Nanobody design review: bacterial PTS sugar transporter subunit IIA

The starting design is a 121-residue nanobody that sits on loops and neighbouring helices of a bacterial PTS sugar transporter subunit IIA. All structures and outcomes here are computed, not measured.

Target: MRIHDYLPLTLVNANLTGTQPTSVLTELSQMIADSNEELDATRVLTVLEERERLGSTGIGNGIAIPHSKLPGLRSVILAVGRSAAGIDFDSMDGEPTHIFFVIVAPEDSVGVHLSLLARISALAEDEDVCKAMIRSKSDEDLRNTIIEADERNGD

Starting design: QVQLVESGGGLVQAGGSLRLSCAASGFTSSNAIEAWYRQAPGKEREWVAAIMTSLGVTRYADSVKGRFTISRDNAKNTVYLQMNSLKPEDTAVYYCNVRTYDRSGEKIHYWGQGTQVTVSA

This is the structural model for those sequences.
């Protein structure tokens, strides 16, 4: 699998305006709900925040992977947001978080959810890729940076 | 009550290796961030490495990348720091840390008592 199979341009926002963890997650939850008529933004936000309370998903190098299962969901949804200024997201390395990969998955989805988490974690290991994502200029630029880096990692 | 007990410190020559252990008792969560910090005499405590087991992610300070490895044994509820190619600059008291949140969302840090690592030239 590849990230491009799960990341339509409508689920990429290179210009998040929130300045706090909750406001950034609210923007991303609304974006997910806008693309999926059966989803409620408040429900998406609730499950993401409940997961964050167990421990931050800020994995360093400017990246976070907010994720949760969402009852009733039929397929995995991936959304990506960028904050140019960065957010204090209680990251593992103590640095601001700029790129948010949000994953919501069906309760019974195992393979796709785990594969996406693994591929995103691999991107986050490459500091040059992380810097390129943070410096992206548009939704299209951000999406292309992610896809090209993911393709370079192969299988 | 979470308790963290470090062990494995000692005196070693430059270029040598040590493995630090941090055994945790009490509740723990795979979503917690577990870390090593160190403090040299006359310096501020600095972050060294962290692990988040739920996502399988590790991170390292630039000064230790390629030489130190953090890992975890879930069955033993123990975090390790494998320190290779040790330098005199690595001399410090090493502290184990667990970062988690309470029910109201307030951050909680748990600290061990520290273990001394001394690297001789």
């Amino acid at each position: 699998m590849r990230i491009h199979d799960y990341l339509p341009l409508t689920l990429v926002n290179a210009n998040l305006t929130g300045t706090q963890p909750t406001s950034v997650l609210t923007e991303l939850s609304q974006m997910i709900a806008d693309s999926n008529e059966e989803l409620d933004a408040t429900r998406v936000l609730t499950v993401l925040e409940e997961r964050e309370r167990l421990g931050s998903t800020g994995i360093g190098n400017g990246i976070a992977i907010p994720h949760s299962k969402l009852p009733g969901l039929r397929s995995v949804i991936l959304a990506v947001g960028r904050s140019a200024a960065g957010i204090d997201f209680d990251s593992m390395d103590g640095e601001p978080t700029h790129i948010f990969f949000v994953i919501v998955a069906p309760e019974d989805s195992v393979g796709v959810h785990l594969s996406l988490l693994a591929r995103i974690s691999a991107l986050a290991e490459d500091e040059d890729v992380c810097k390129a994502m943070i410096r992206s200029k548009s939704d299209e630029d951000l999406r292309n940076t992610i896809i090209e880096a993911d393709e370079r990692n192969g299988d | 009550q979470v308790q963290l007990v470090e062990s494995g410190g000692g005196l070693v020559q430059a270029g040598g290796s040590l493995r630090l252990s941090c055994a945790a008792s009490g509740f723990t969560s795979s979503n917690a961030i577990e870390a090593w910090y160190r403090q040299a005499p006359g310096k501020e405590r600095e972050w060294v490495a962290a692990i988040m087991t739920s996502l399988g992610v590790t991170r390292y300070a630039d000064s230790v990348k390629g030489r130190f490895t953090i890992s975890r044994d879930n069955a033993k509820n123990t975090v390790y720091l494998q320190m290779n190619s040790l330098k005199p600059e690595d001399t410090a008291v090493y502290y184990c840390n667990v970062r988690t949140y309470d029910r109201s969302g307030e951050k909680i840090h748990y600290w061990g008592q520290g273990t001394q690592v001394t690297v001789s030239a």

Numbering is sequential along each chain, not by an antibody scheme. The binder's Ile33, Ala50, Met52 and Val57 gather around target Met92. In CDR3, Arg99, Tyr101 and Lys107 meet target Asp90, while the binder's Arg59 and Lys65 pair with target Glu125 and Glu127. Each candidate edits the template, the best binder so far.

The first candidate has histidine in place of Asn31, a CDR1 residue that hydrogen-bonds to target Arg51 and rests against it and Leu54. In this binder, the edit has no clear effect on predicted binding. Histidine makes the same contacts, which probably explains the tie, and the template stays.

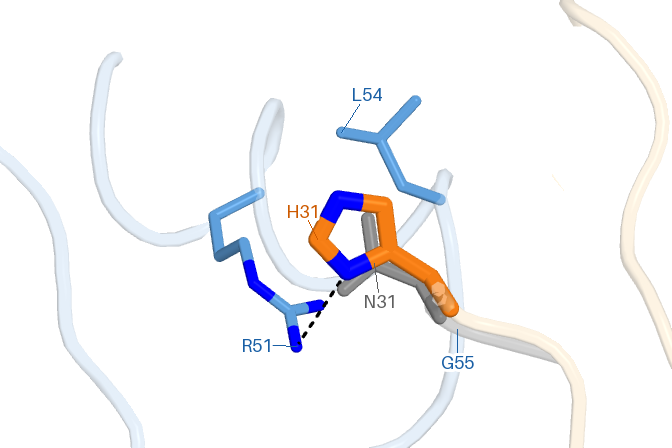
Histidine (orange) in place of Asn31 (gray), with target Arg51, Leu54 and Gly55 in blue. The close-ups each come from a single predicted structure, whose polar contacts are dashed; the text goes by what most predictions agree on, which may be fewer bonds.

Next is asparagine in place of Ser29, which has no steady target contact in CDR1. The predicted verdict is stabilizing for binding, and this becomes the template. Asn29 hydrogen-bonds to the backbone of target Leu54, its longer side chain apparently spanning a gap that serine cannot.

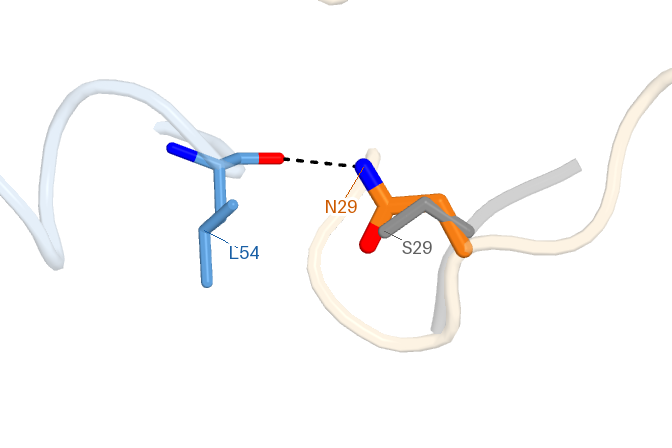
Asparagine in place of Ser29, with target Leu54.

Serine in place of His109 changes a CDR3 residue with no lasting hold on the target. Here, modelled binding stays about where it was. Serine finds no partner either, and the edit is set aside.

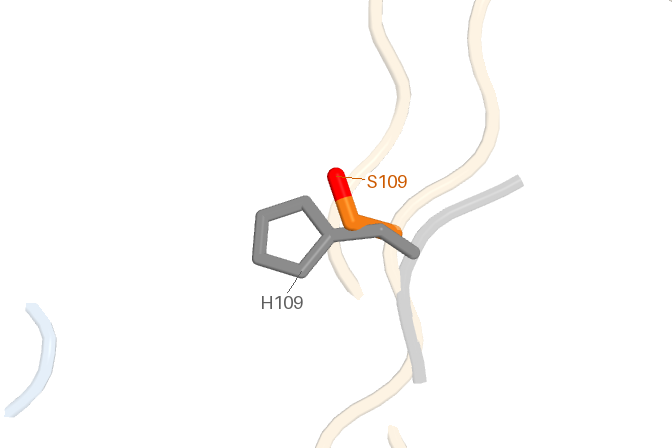
Serine in place of His109, with no target residue close enough to draw.

One candidate combines tryptophan in place of Ile33, leucine in place of Arg59 and serine in place of Arg99. Ile33 touches target Met92. Arg59 bonds to target Glu125 and the Ile59 backbone, and Arg99 to target Asp90 and the backbone from there to Met92. The complex is predicted to form far less readily. Trp33 and Leu59 both lie against target Ile59 and Met92, but Ser99 has no steady contact. Losing both arginines' polar bonds plausibly outweighs Trp33's new bond to the target Ser56 backbone, though no edit is isolated.

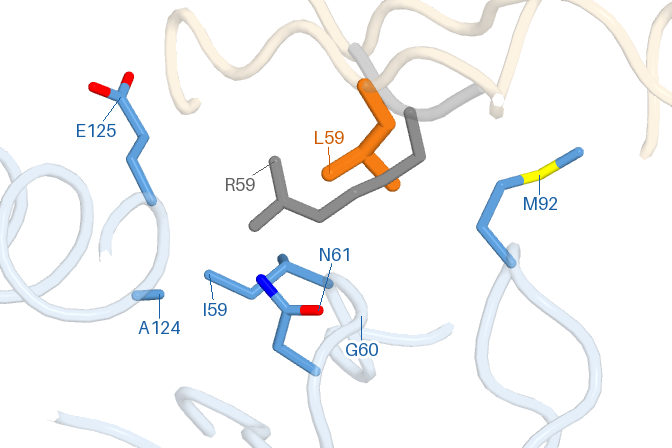
Leucine in place of Arg59, with target Ile59, Met92 and Glu125.

Another has asparagine in place of Ile33, threonine in place of Leu55 and asparagine in place of Lys107. On the target, Ile33 meets Met92, Leu55 meets His67 and Leu117, and Lys107 pairs with Asp90. Given these edits, the binder is expected to bind far worse. No reliable pose emerges, so contacts cannot explain the result, although the edits remove both nonpolar surface and a positive charge.

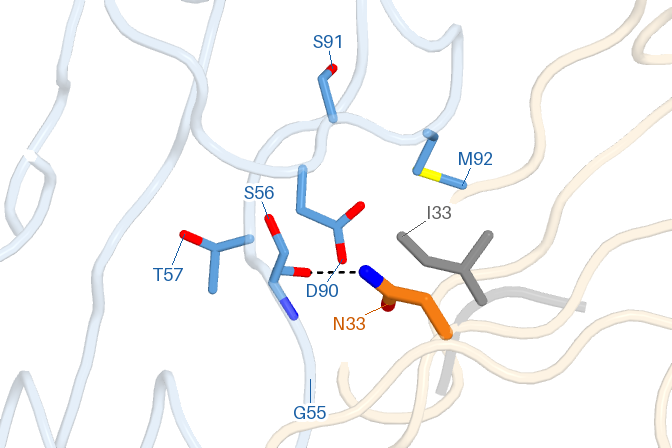
Asparagine in place of Ile33, with target Ser56, Asp90 and Met92.

Within CDR3 come arginine in place of Tyr101, arginine in place of Lys107 and, again, serine in place of His109. Tyr101 lies on target Arg53 and Gly55 and hydrogen-bonds to Asp90, which is also Lys107's partner. This candidate is predicted to bind more strongly than the template, and all three edits carry forward. Arg101 keeps the packing, forms a salt bridge with target Asp90 and bonds to the Glu52 backbone. Arg107 still touches target Asp90 but pairs with Asp88 and bonds to its backbone. Long, positive side chains with several hydrogen-bond donors seem to suit this acidic loop. Ser109, neutral alone, probably adds little, and the arginines' shares cannot be separated.

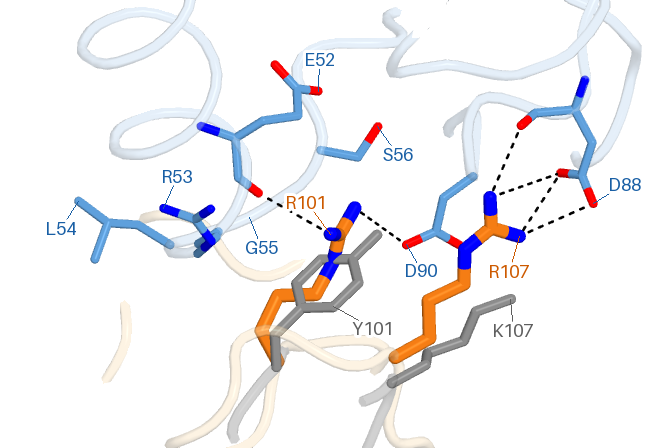
Arginines in place of Tyr101 and Lys107, with target Glu52, Arg53, Asp88 and Asp90.

Glutamate in place of Gly105 adds a side chain where CDR3 only grazes target Arg53. Introduced here, it impairs predicted binding. Glu105 gains a salt bridge with that arginine, but the binder's Arg101 loses its bond to target Glu52. The loop may need glycine's flexibility more than another charge pair.

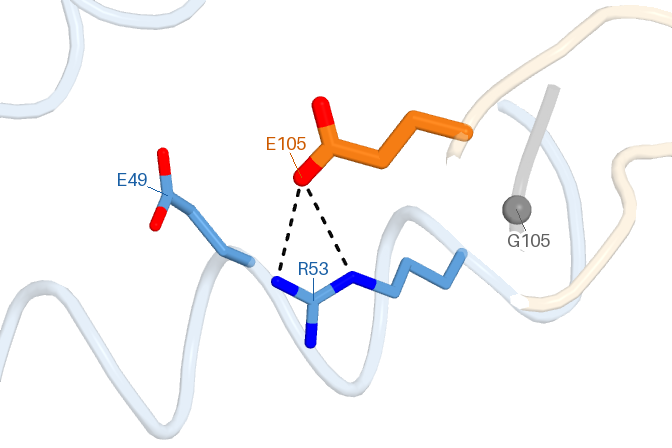
Glutamate in place of Gly105, with target Glu49 and Arg53.

The next candidate has valine in place of Ile51, isoleucine in place of Val57 and threonine in place of Arg99. Ile51 brushes target Met92, Val57 rests on target Ile59 and Met92, and Arg99 holds target Asp90 and the Ser91 and Met92 backbone. The computed verdict is strongly destabilizing. Val51 and Ile57 keep their predecessors' contacts, whereas Thr99 keeps none, and Arg59 loses its bridge to target Glu125. Removing Arg99 is the likeliest cause, though not an isolated one.

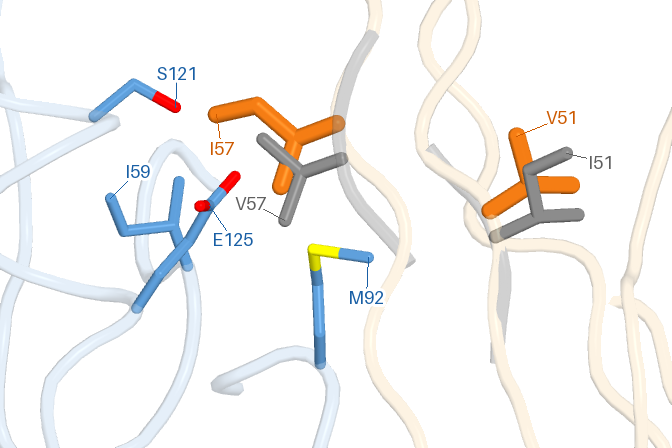
Isoleucine in place of Val57 and valine in place of Ile51, with target Ile59 and Met92.

Tryptophan in place of Asn31 replaces a residue that bonds to target Arg51 and touches Leu54. Predicted binding stays roughly level, and the template is kept. The ring lies against both residues without the hydrogen bond. Together with the histidine result, this suggests a tolerant position.

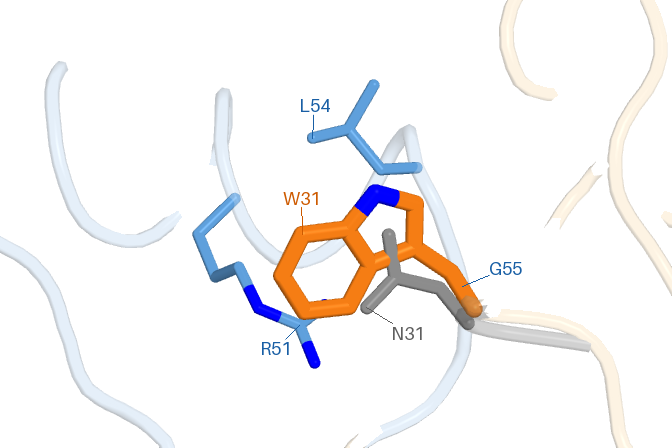
Tryptophan in place of Asn31, with target Arg51, Leu54 and Gly55.

Lysine in place of Arg99 retains the charge facing target Asp90, Ser91 and Met92. With this edit, the complex is expected to form less readily. Lysine keeps the salt bridge and the bond to target Ser91 but misses the Met92 backbone, and Arg59 again loses target Glu125. Charge alone seems insufficient, probably because arginine's branched tip reaches more backbone oxygens.

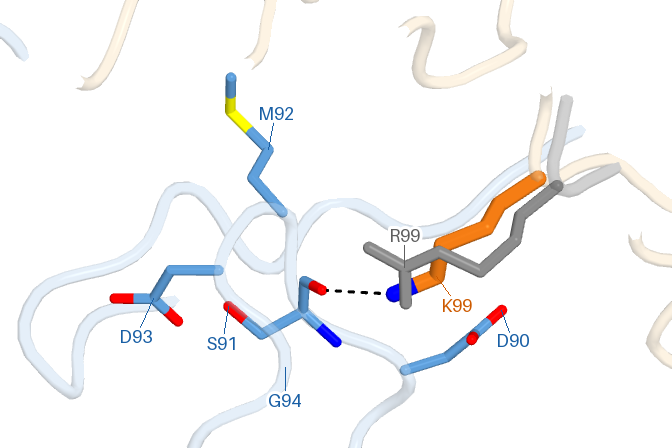
Lysine in place of Arg99, with target Asp90, Ser91 and Met92.

Leucine in place of Ile33, proline in place of Ile51 and leucine in place of Arg59 come together. All three original residues touch target Met92, Ile51 only faintly, and Arg59 also bonds to target Ile59 and Glu125. So edited, the binder is predicted to bind far worse. Its placement is too uncertain for contacts to be read. Proline may distort the strand leading into CDR2, and leucine cannot make arginine's polar bonds.

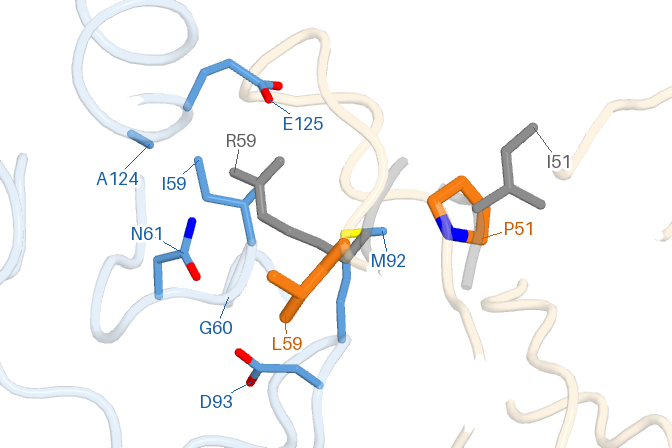
Leucine in place of Arg59 and proline in place of Ile51, laid onto the template's pose beside target Ile59, Met92 and Glu125.

Histidine in place of Arg101 alters the residue spanning target Glu52, Arg53, Gly55 and Asp90. As modelled, this candidate seems to bind less strongly than the template. Histidine keeps target Glu52 and Arg53 but loses Gly55 and Asp90, probably because it is shorter and mostly uncharged.

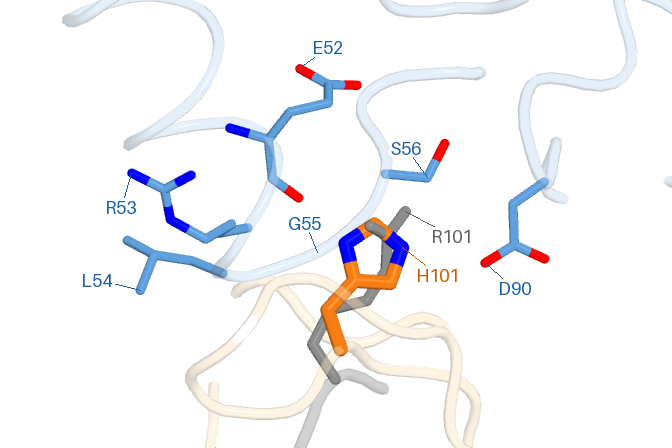
Histidine in place of Arg101, with target Glu52, Arg53, Gly55 and Asp90.

Phenylalanine in place of Asn29 changes the residue bonded to the backbone of target Leu54. The edit impairs computed binding. The ring finds no steady contact, and the binder's Asn31 loses its bond to target Arg51. Since serine also lacks the backbone bond, a donor of suitable length appears to matter.

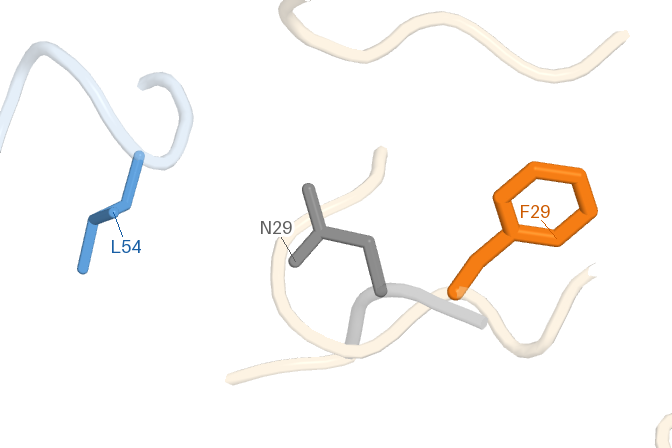
Phenylalanine in place of Asn29, with target Leu54.

Another candidate has alanine in place of Arg59 and lysines in place of Arg101 and Arg107. These arginines pair with target Glu125, Asp90 and Asp88, respectively. The predicted verdict is heavily destabilizing. Ala59 scarcely reaches the target, Lys101 misses target Asp90, and Lys107 keeps the bridge to target Asp88 without the backbone bond. Any of these losses could contribute.

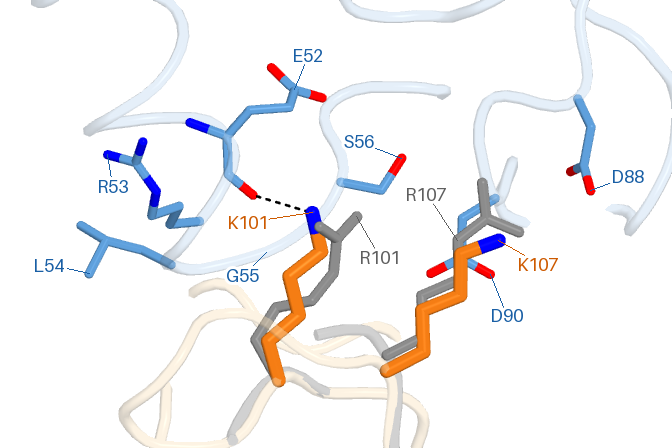
Lysines in place of Arg101 and Arg107, with target Glu52, Arg53, Asp88 and Asp90.

Leucine in place of Ile108 changes a CDR3 residue with no regular target partner. Expected binding stays about the same, and so the template stands. Leucine also remains off the interface, which likely explains why.

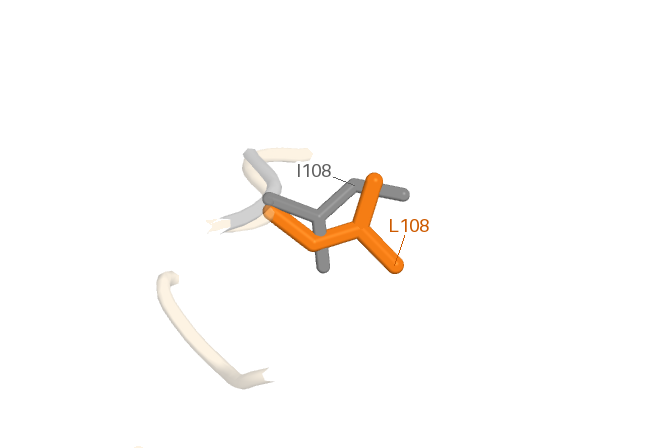
Leucine in place of Ile108, with no target residue near enough to show.

Leucine in place of Met52 edits a CDR2 residue lying against target Ile59 and Met92. The complex is predicted to form about as readily, and methionine is retained. Leucine touches only target Met92, suggesting that the other contact is dispensable here.

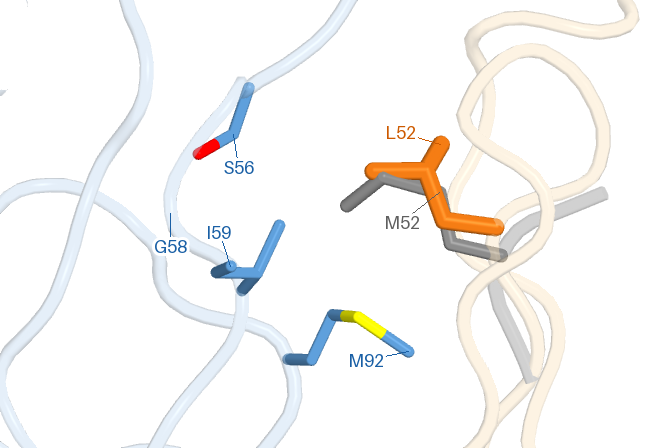
Leucine in place of Met52, with target Ile59 and Met92.

Tyrosine in place of Ser54 is combined with tyrosine in place of Arg59 and threonine in place of Arg107. Ser54 skims target Arg51, Arg59 engages target Ile59, Met92 and Glu125, and Arg107 meets target Asp88 and Asp90. Given these edits, the binder is expected to bind far worse. It has no dependable pose, so lost salt bridges and crowding by the rings are only possible explanations.

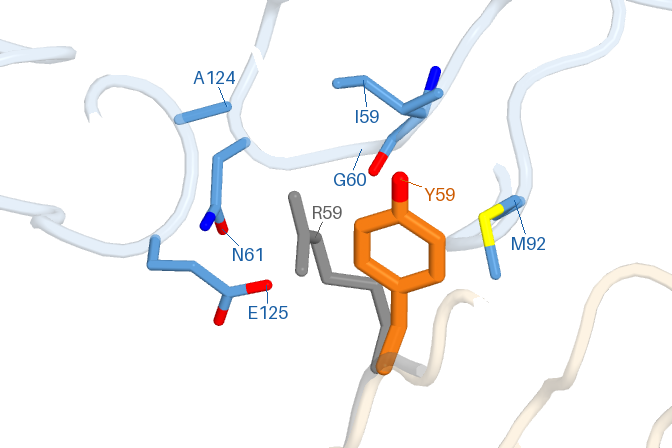
Tyrosine in place of Arg59, laid onto the template's pose beside target Ile59, Met92 and Glu125.

The best design overall has asparagine in place of Ser29, arginines in place of Tyr101 and Lys107, and serine in place of His109. It is predicted to bind far better than the start, with a confidently modelled interface.

Final design: QVQLVESGGGLVQAGGSLRLSCAASGFTNSNAIEAWYRQAPGKEREWVAAIMTSLGVTRYADSVKGRFTISRDNAKNTVYLQMNSLKPEDTAVYYCNVRTRDRSGERISYWGQGTQVTVSA

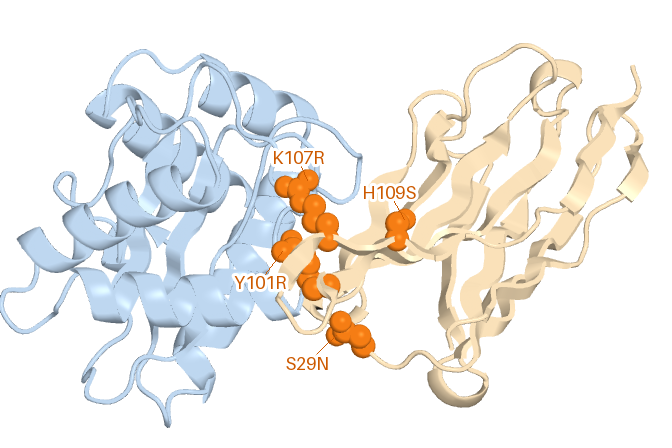
The final complex, with the target pale blue, the binder pale orange and the changed side chains as orange spheres.

For this target, the predictions favor nonpolar packing around its Met92 and Ile59, supplied by the binder's Ile33, Ala50, Met52 and Val57, with arginines nearby that bond to both acidic side chains and backbone. Single edits support Arg99 and Arg101 facing target Asp90. Support for Arg59 at target Glu125 and Arg107 at target Asp88 comes only from combined edits. Binder position 29 favors asparagine's hydrogen bond, while 31, 52, 108 and 109 tolerate the replacements tried. The predictions argue against replacing those arginines, even with lysine, and against phenylalanine at binder position 29 or glutamate at 105.